Side-chain substitutions in a minibinder against 6-carboxy-5,6,7,8-tetrahydropterin synthase

The target was 6-carboxy-5,6,7,8-tetrahydropterin synthase from Liquorilactobacillus.

Target sequence: MANLVFSYRIKSFFNASHAIRWDSGIGQRHSHTWEVNCEFRSQQGQTVVFKDLEDKLNNIFQKFSGSFLNQLEYFQEINPTVENVAVWLYKLVTPAVETLKVRLIRLEVAESPTRSYCISVVD

Starting binder sequence: SAEALEKFFWILYFAKQYGPERNFSTMDKEALEETKELLEEYKEKADPKDYEEYIRVLERVLRGK

In silico complex, binder last:
Amino acid sequence: MANLVFSYRIKSFFNASHAIRWDSGIGQRHSHTWEVNCEFRSQQGQTVVFKDLEDKLNNIFQKFSGSFLNQLEYFQEINPTVENVAVWLYKLVTPAVETLKVRLIRLEVAESPTRSYCISVVD
Amino acid sequence: SAEALEKFFWILYFAKQYGPERNFSTMDKEALEETKELLEEYKEKADPKDYEEYIRVLERVLRGK
């Protein structure tokens, strides 16, 4: 018999600018809008309200929206590539939703209509 | 360029999906100016009513920056 696994998916967006650091020096500053798709699983199978998840995510994205990522403490020693931005968002979202008894199991960052960078949590 | 055109359609997507005011208000001034340039450059590829709404909202948000 198949066991059903349920999860919650929420799409939002994140506006920021960044400049990639190369061996030859810092690159040009670029502005991006990234679509962020988060997938959550309840830890005990309890019902979770989508609005509560959305409020947590919006609070995070509002805090950093419009920033120049290179100036953030996290990105002083870490190059703000899309891969590292995805990891950074994962580290922000995971503790923020703990009070809802959910775990972030997948985070996707779309940099274009056809290209996404994905983080999945392996159980 | 193909890259610029892709950025233009991505802008249209976010404005349509999330609303132009919510999207543009979270951009900094430089991003808003770049967005305006792309919208103006490719305006013939947008629905005229959407273009007019998006430019109006963008300019209002930009004035507040």

All structures and outcomes described here were computed, and none was measured.

The first variant carried E6I, in the binder's first helix, and was far inferior by the score to the starting design, which remained the reference. E6 had rested against target P113 and formed a salt bridge with target R115. Isoleucine cannot pair with that positive charge, a plausible source of the loss, but the model could not place the variant reliably, so its contacts were unknown.

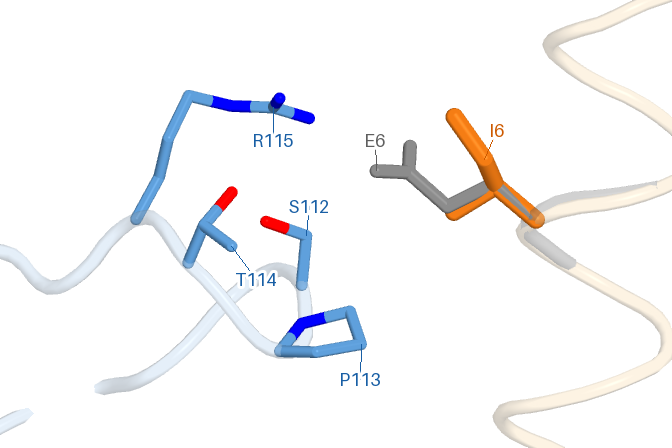
E6I laid onto the earlier design's pose near target S112, P113, T114 and R115, with the old side chain gray, the new one orange and target residues blue. Throughout, dashed lines are the polar contacts of just the one model drawn; the text counts only contacts that most of the models share.

A31F, in the binder's third helix, gave higher predicted affinity and became the reference. Alanine had only grazed target S31, whereas phenylalanine lay against target N15, S31 and H32. The ring probably covered surface that a methyl group could not reach. Elsewhere, binder K7 gained a hydrogen bond to the target S31 backbone and binder M27 met target N15, while binder F14 lost contact with target W34.

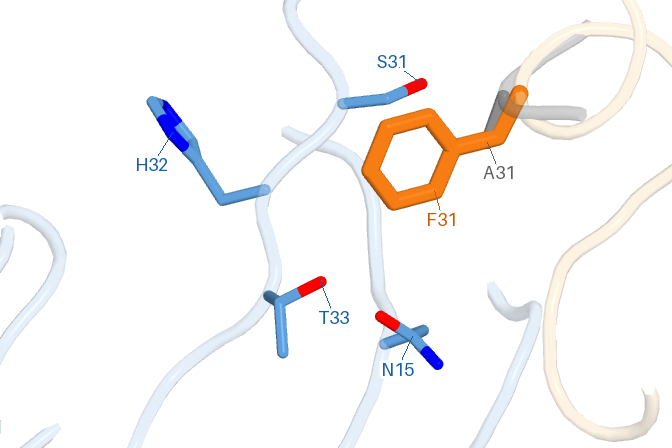
A31F with target N15, S31, H32 and T33.

With K7Y, in the first helix, the binder was less likely to bind, by the model, and the reference stood. Tyrosine exchanged the lysine's hydrogen bond to the target S31 backbone for one to the target T33 backbone, and binder Y18 gained a bond to the target S12 backbone. Extra hydrogen bonds were thus no guarantee of improvement. Lysine's flexibility or charge may have suited this spot better.

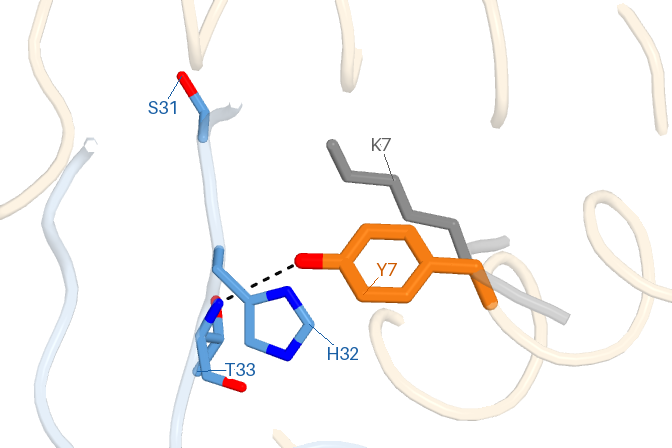
K7Y with target S31, H32 and T33.

N23Y, in the second helix, was superior by the score and was carried forward. Asparagine had held target N15 through a backbone hydrogen bond. Tyrosine kept this, settled against target F13 and T33, and hydrogen-bonded to T33. A ring bearing a hydroxyl seems well matched to neighboring aromatic and polar residues. Binder R22 also gained a bond to target S12, although the recent contacts of binder K7 and M27 disappeared.

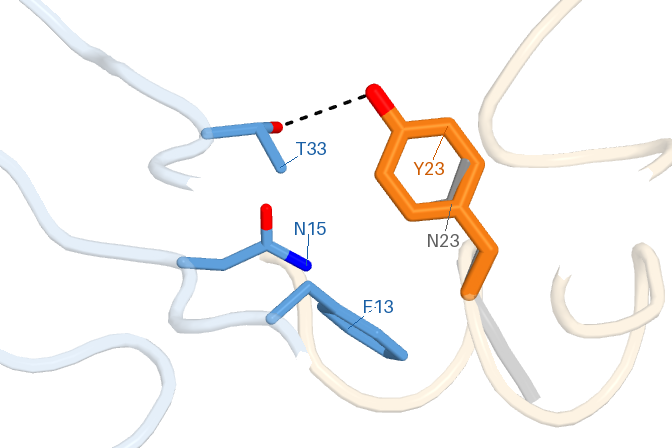
N23Y with target F13, N15 and T33.

Changing the same position again, with Y23R, made predicted affinity far lower, so tyrosine stayed. No dependable arrangement of the complex emerged. Presumably a flexible, charged arginine was a poor substitute for the ring that had covered target F13 and T33.

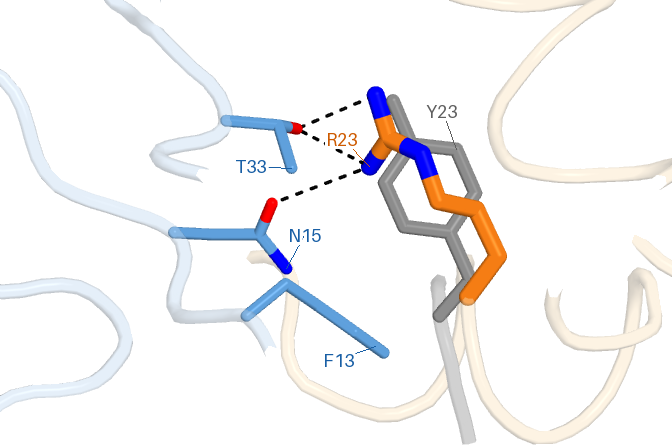
Y23R with target F13, N15 and T33.

The next variant, F31N, was inferior to the reference by the score and was set aside. Asparagine still met target S31 but no longer reached target N15 or H32, and binder Y23 lost its hydrogen bond to target T33. Although these target residues are polar, they appeared to favor a broad ring over a small polar partner.

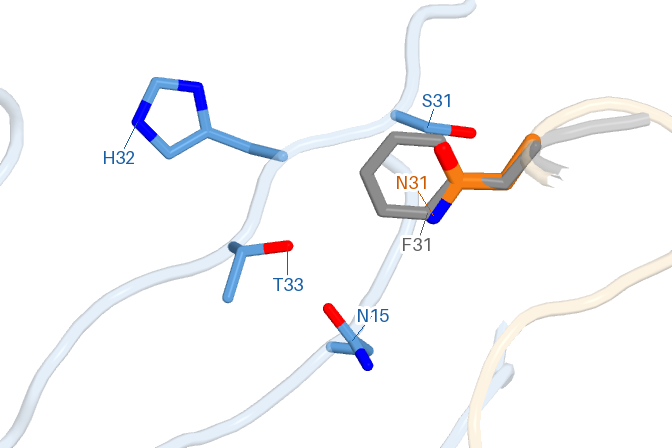
F31N with target N15, S31, H32 and T33.

R22H, in the second helix, left predicted affinity about the same, and arginine was retained. Histidine preserved the contact with target F13 but dropped the arginine's hydrogen bonds to target S12 and N58, while binder K7 regained its bond to the target S31 backbone. Either the lost bonds were worth little, as is common near solvent, or the regained one offset them.

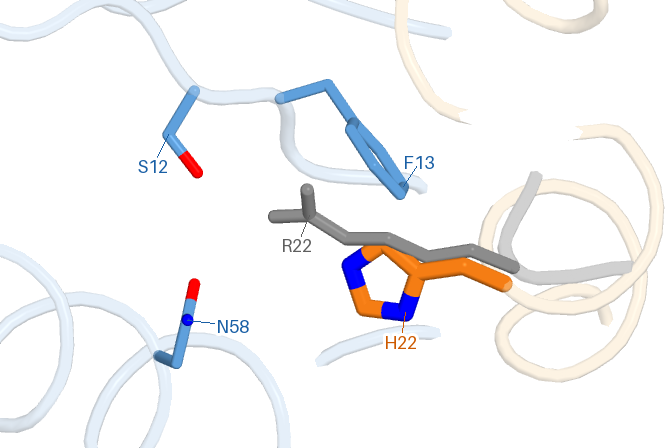
R22H with target S12, F13 and N58.

F31S made the binder much less likely to bind, by the model, and was discarded. Of the phenylalanine's three partners, serine only brushed target S31. Binder Y23 lost its hydrogen bonds to target N15 and T33, and binder T26 left target S65, although binder Y18 gained contact with target E35. With alanine, asparagine and serine all inferior to phenylalanine, bulk at position 31 seemed important, perhaps partly for steadying the second helix.

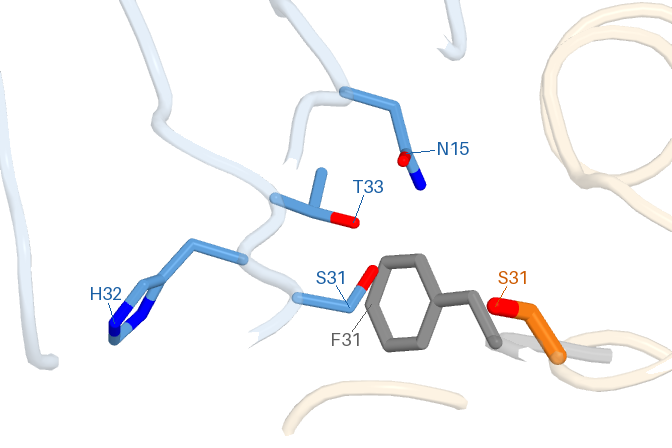
F31S with target N15, S31, H32 and T33.

Y13L and F14M were made together in the first helix. The variant was superior by the score and took over as the reference. Binder Y13 had touched and hydrogen-bonded to target E35, whereas leucine met target P113, a natural nonpolar partner. Methionine kept the phenylalanine's contacts with target T33 and E35 but gave up target F13. Binder K7 bonded to the target S31 backbone again, Y18 gained contact with target E35, and M27 returned to target N15. Slimmer side chains may have let the helix seat better, but neither substitution could be credited alone.

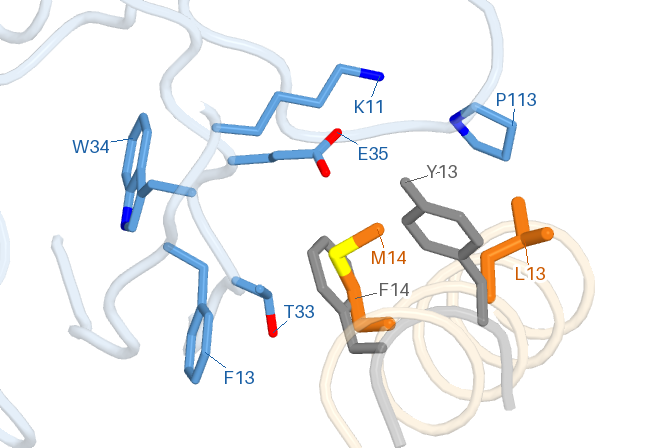
Y13L and F14M with target K11, F13, T33, W34, E35 and P113.

Predicted affinity was far lower with M14R, and methionine was kept. Arginine touched and hydrogen-bonded to target T33 but lost target E35, forming no salt bridge despite their opposite charges. Three links along the first helix also vanished: binder E6 to target R115, binder K7 to the target S31 backbone, and binder W10 to the target T33 backbone. Accommodating the large charged group probably disturbed the helix.

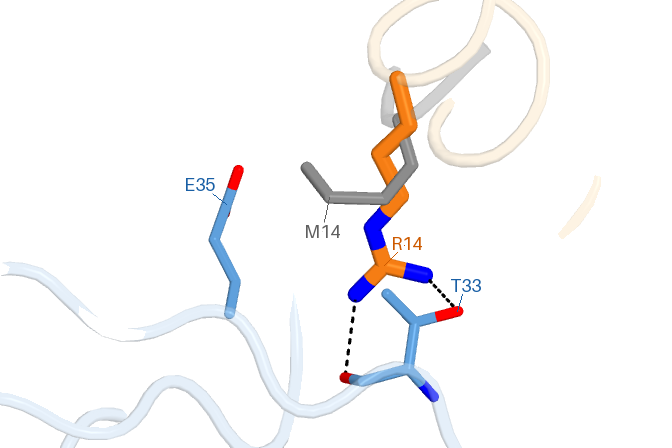
M14R with target T33 and E35.

The more conservative M14L was inferior by the score, leaving the reference unchanged. Leucine touched target T33 but not E35, and the same three links were lost. Nonpolar character alone was evidently not enough. Methionine's unbranched, uncharged chain may have fitted where neither leucine nor arginine could.

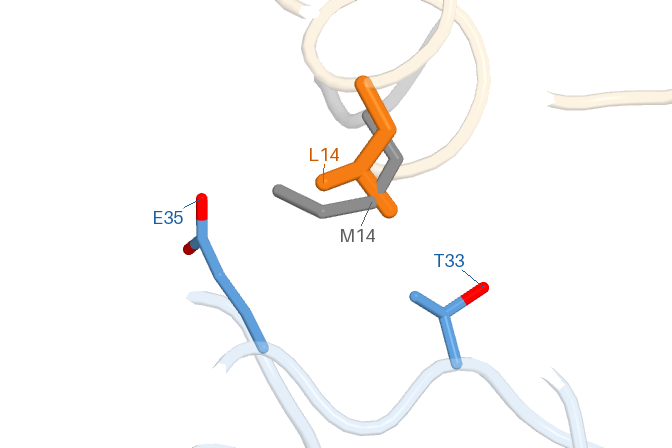
M14L with target T33 and E35.

By the model, Y18Q in the first helix was far less likely to bind, and it was not adopted. Tyrosine had spanned target S12, F13 and E35 and hydrogen-bonded to E35, whereas glutamine retained only F13. Binder L13 also lost target P113, and binder M14 lost target E35. Glutamine can form hydrogen bonds, but it apparently lacked the reach and flat surface needed across these strand residues.

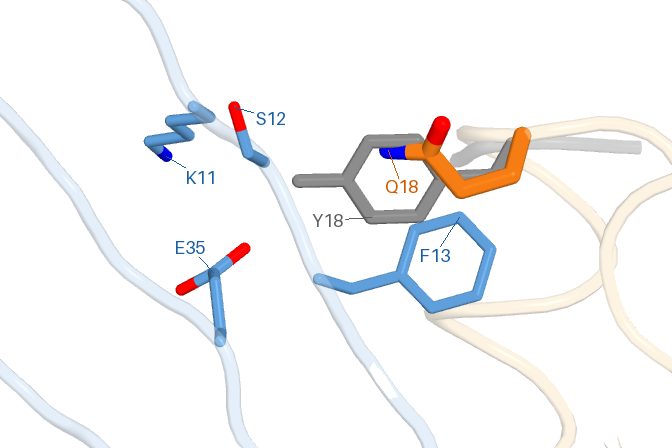
Y18Q with target K11, S12, F13 and E35.

One variant combined W10N in the first helix with Y23I in the second. Its predicted affinity was lower, and neither substitution was kept. Asparagine preserved the tryptophan's hydrogen bond to the target T33 backbone and its contacts with target S112 and P113, but lost target E35, A110 and E111, including a hydrogen bond to E111. Isoleucine kept target F13 and the backbone bond to target N15 but lost target T33. Binder M14 gained target F13, while binder E6 left target P113 and binder R22 left target N58. Removing two rings probably cost buried surface, though the share of each was unknown.

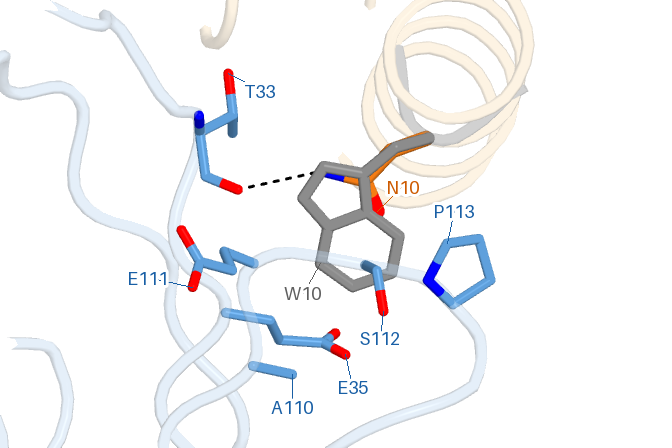
W10N with target T33, E35, A110, E111, S112 and P113.

K7L was inferior by the score, so lysine remained. The leucine side chain cannot donate the hydrogen bond that lysine had made to the target S31 backbone, and it found no lasting contact with the target in exchange.

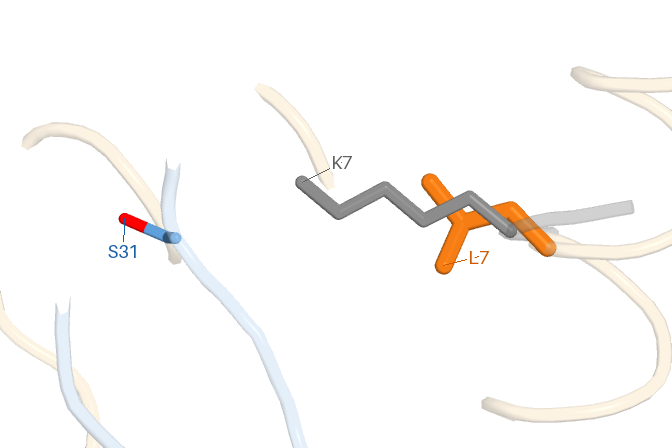
K7L with target S31.

For D28M, in the loop after the binder's second helix, predicted affinity was much lower, and the reference held. Aspartate had only skimmed target R29 and G66. Methionine lay against G66, but binder F31 lost target N15 and H32, and binder R22 lost its bond to target N58. The aspartate's slight contacts did not explain so large an effect. It may have shaped the loop that positioned F31, or supplied useful charge near R29, with which it had formed a salt bridge in the starting design.

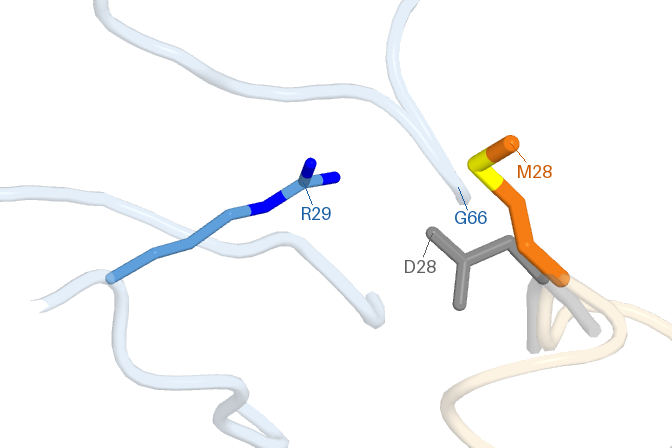
D28M with target R29 and G66.

K7F left the binder less likely to bind, by the model, and was not retained. Phenylalanine lost the bond to the target S31 backbone and made only glancing contact with target E111. Tyrosine, leucine and phenylalanine had each fallen short of lysine, suggesting that this position suited a flexible, charged donor.

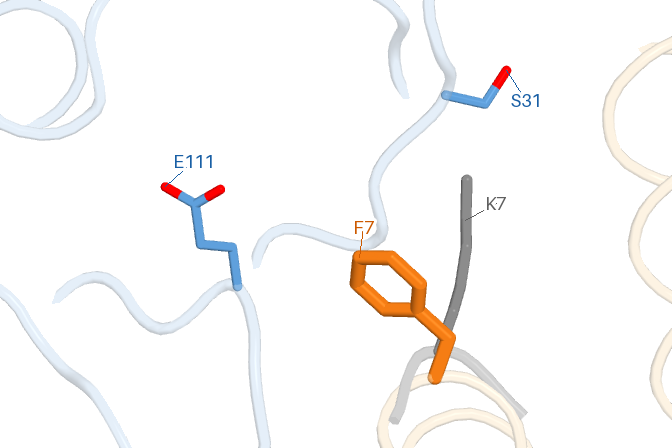
K7F with target S31 and E111.

The best design overall carried Y13L, F14M, N23Y and A31F. It was far superior to the starting design by the score, and its interface was predicted with confidence.

Final binder sequence: SAEALEKFFWILLMAKQYGPERYFSTMDKEFLEETKELLEEYKEKADPKDYEEYIRVLERVLRGK

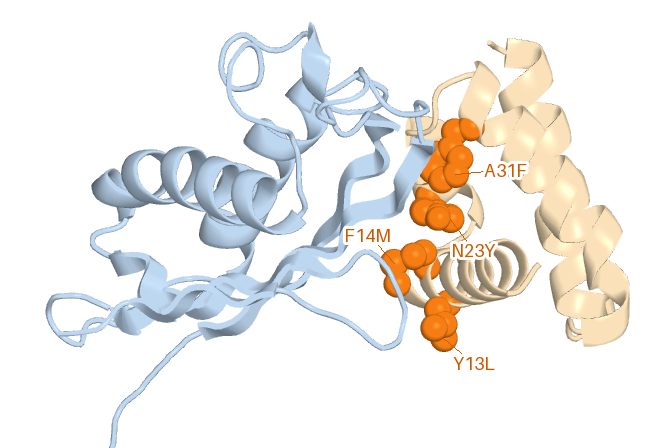
The whole final complex, with the target pale blue, the binder pale orange and side chains that differ from the start as orange spheres.

Taken together, the predictions favored aromatic side chains spread over the target's strands: binder Y18 across target S12, F13 and E35, binder Y23 across target F13 and T33, and binder F31 across target N15, S31 and H32. Both tyrosines also supplied hydrogen bonds. Binder W10 reached from target T33 to the A110 to P113 stretch, although it was never changed alone. Nearby, the model preferred methionine at binder position 14, against target T33 and E35, with leucine at position 13, against target P113.

Around these residues, the predictions favored keeping the binder's charges: E6 opposite target R115, K7 at the target S31 backbone, and D28 in its loop. Position 22 tolerated either arginine or histidine. The changes to avoid, by the model, were small polar residues at position 31, glutamine at 18, arginine at 14 or 23, leucine at 14, and hydrophobic replacements at 6, 7 or 28.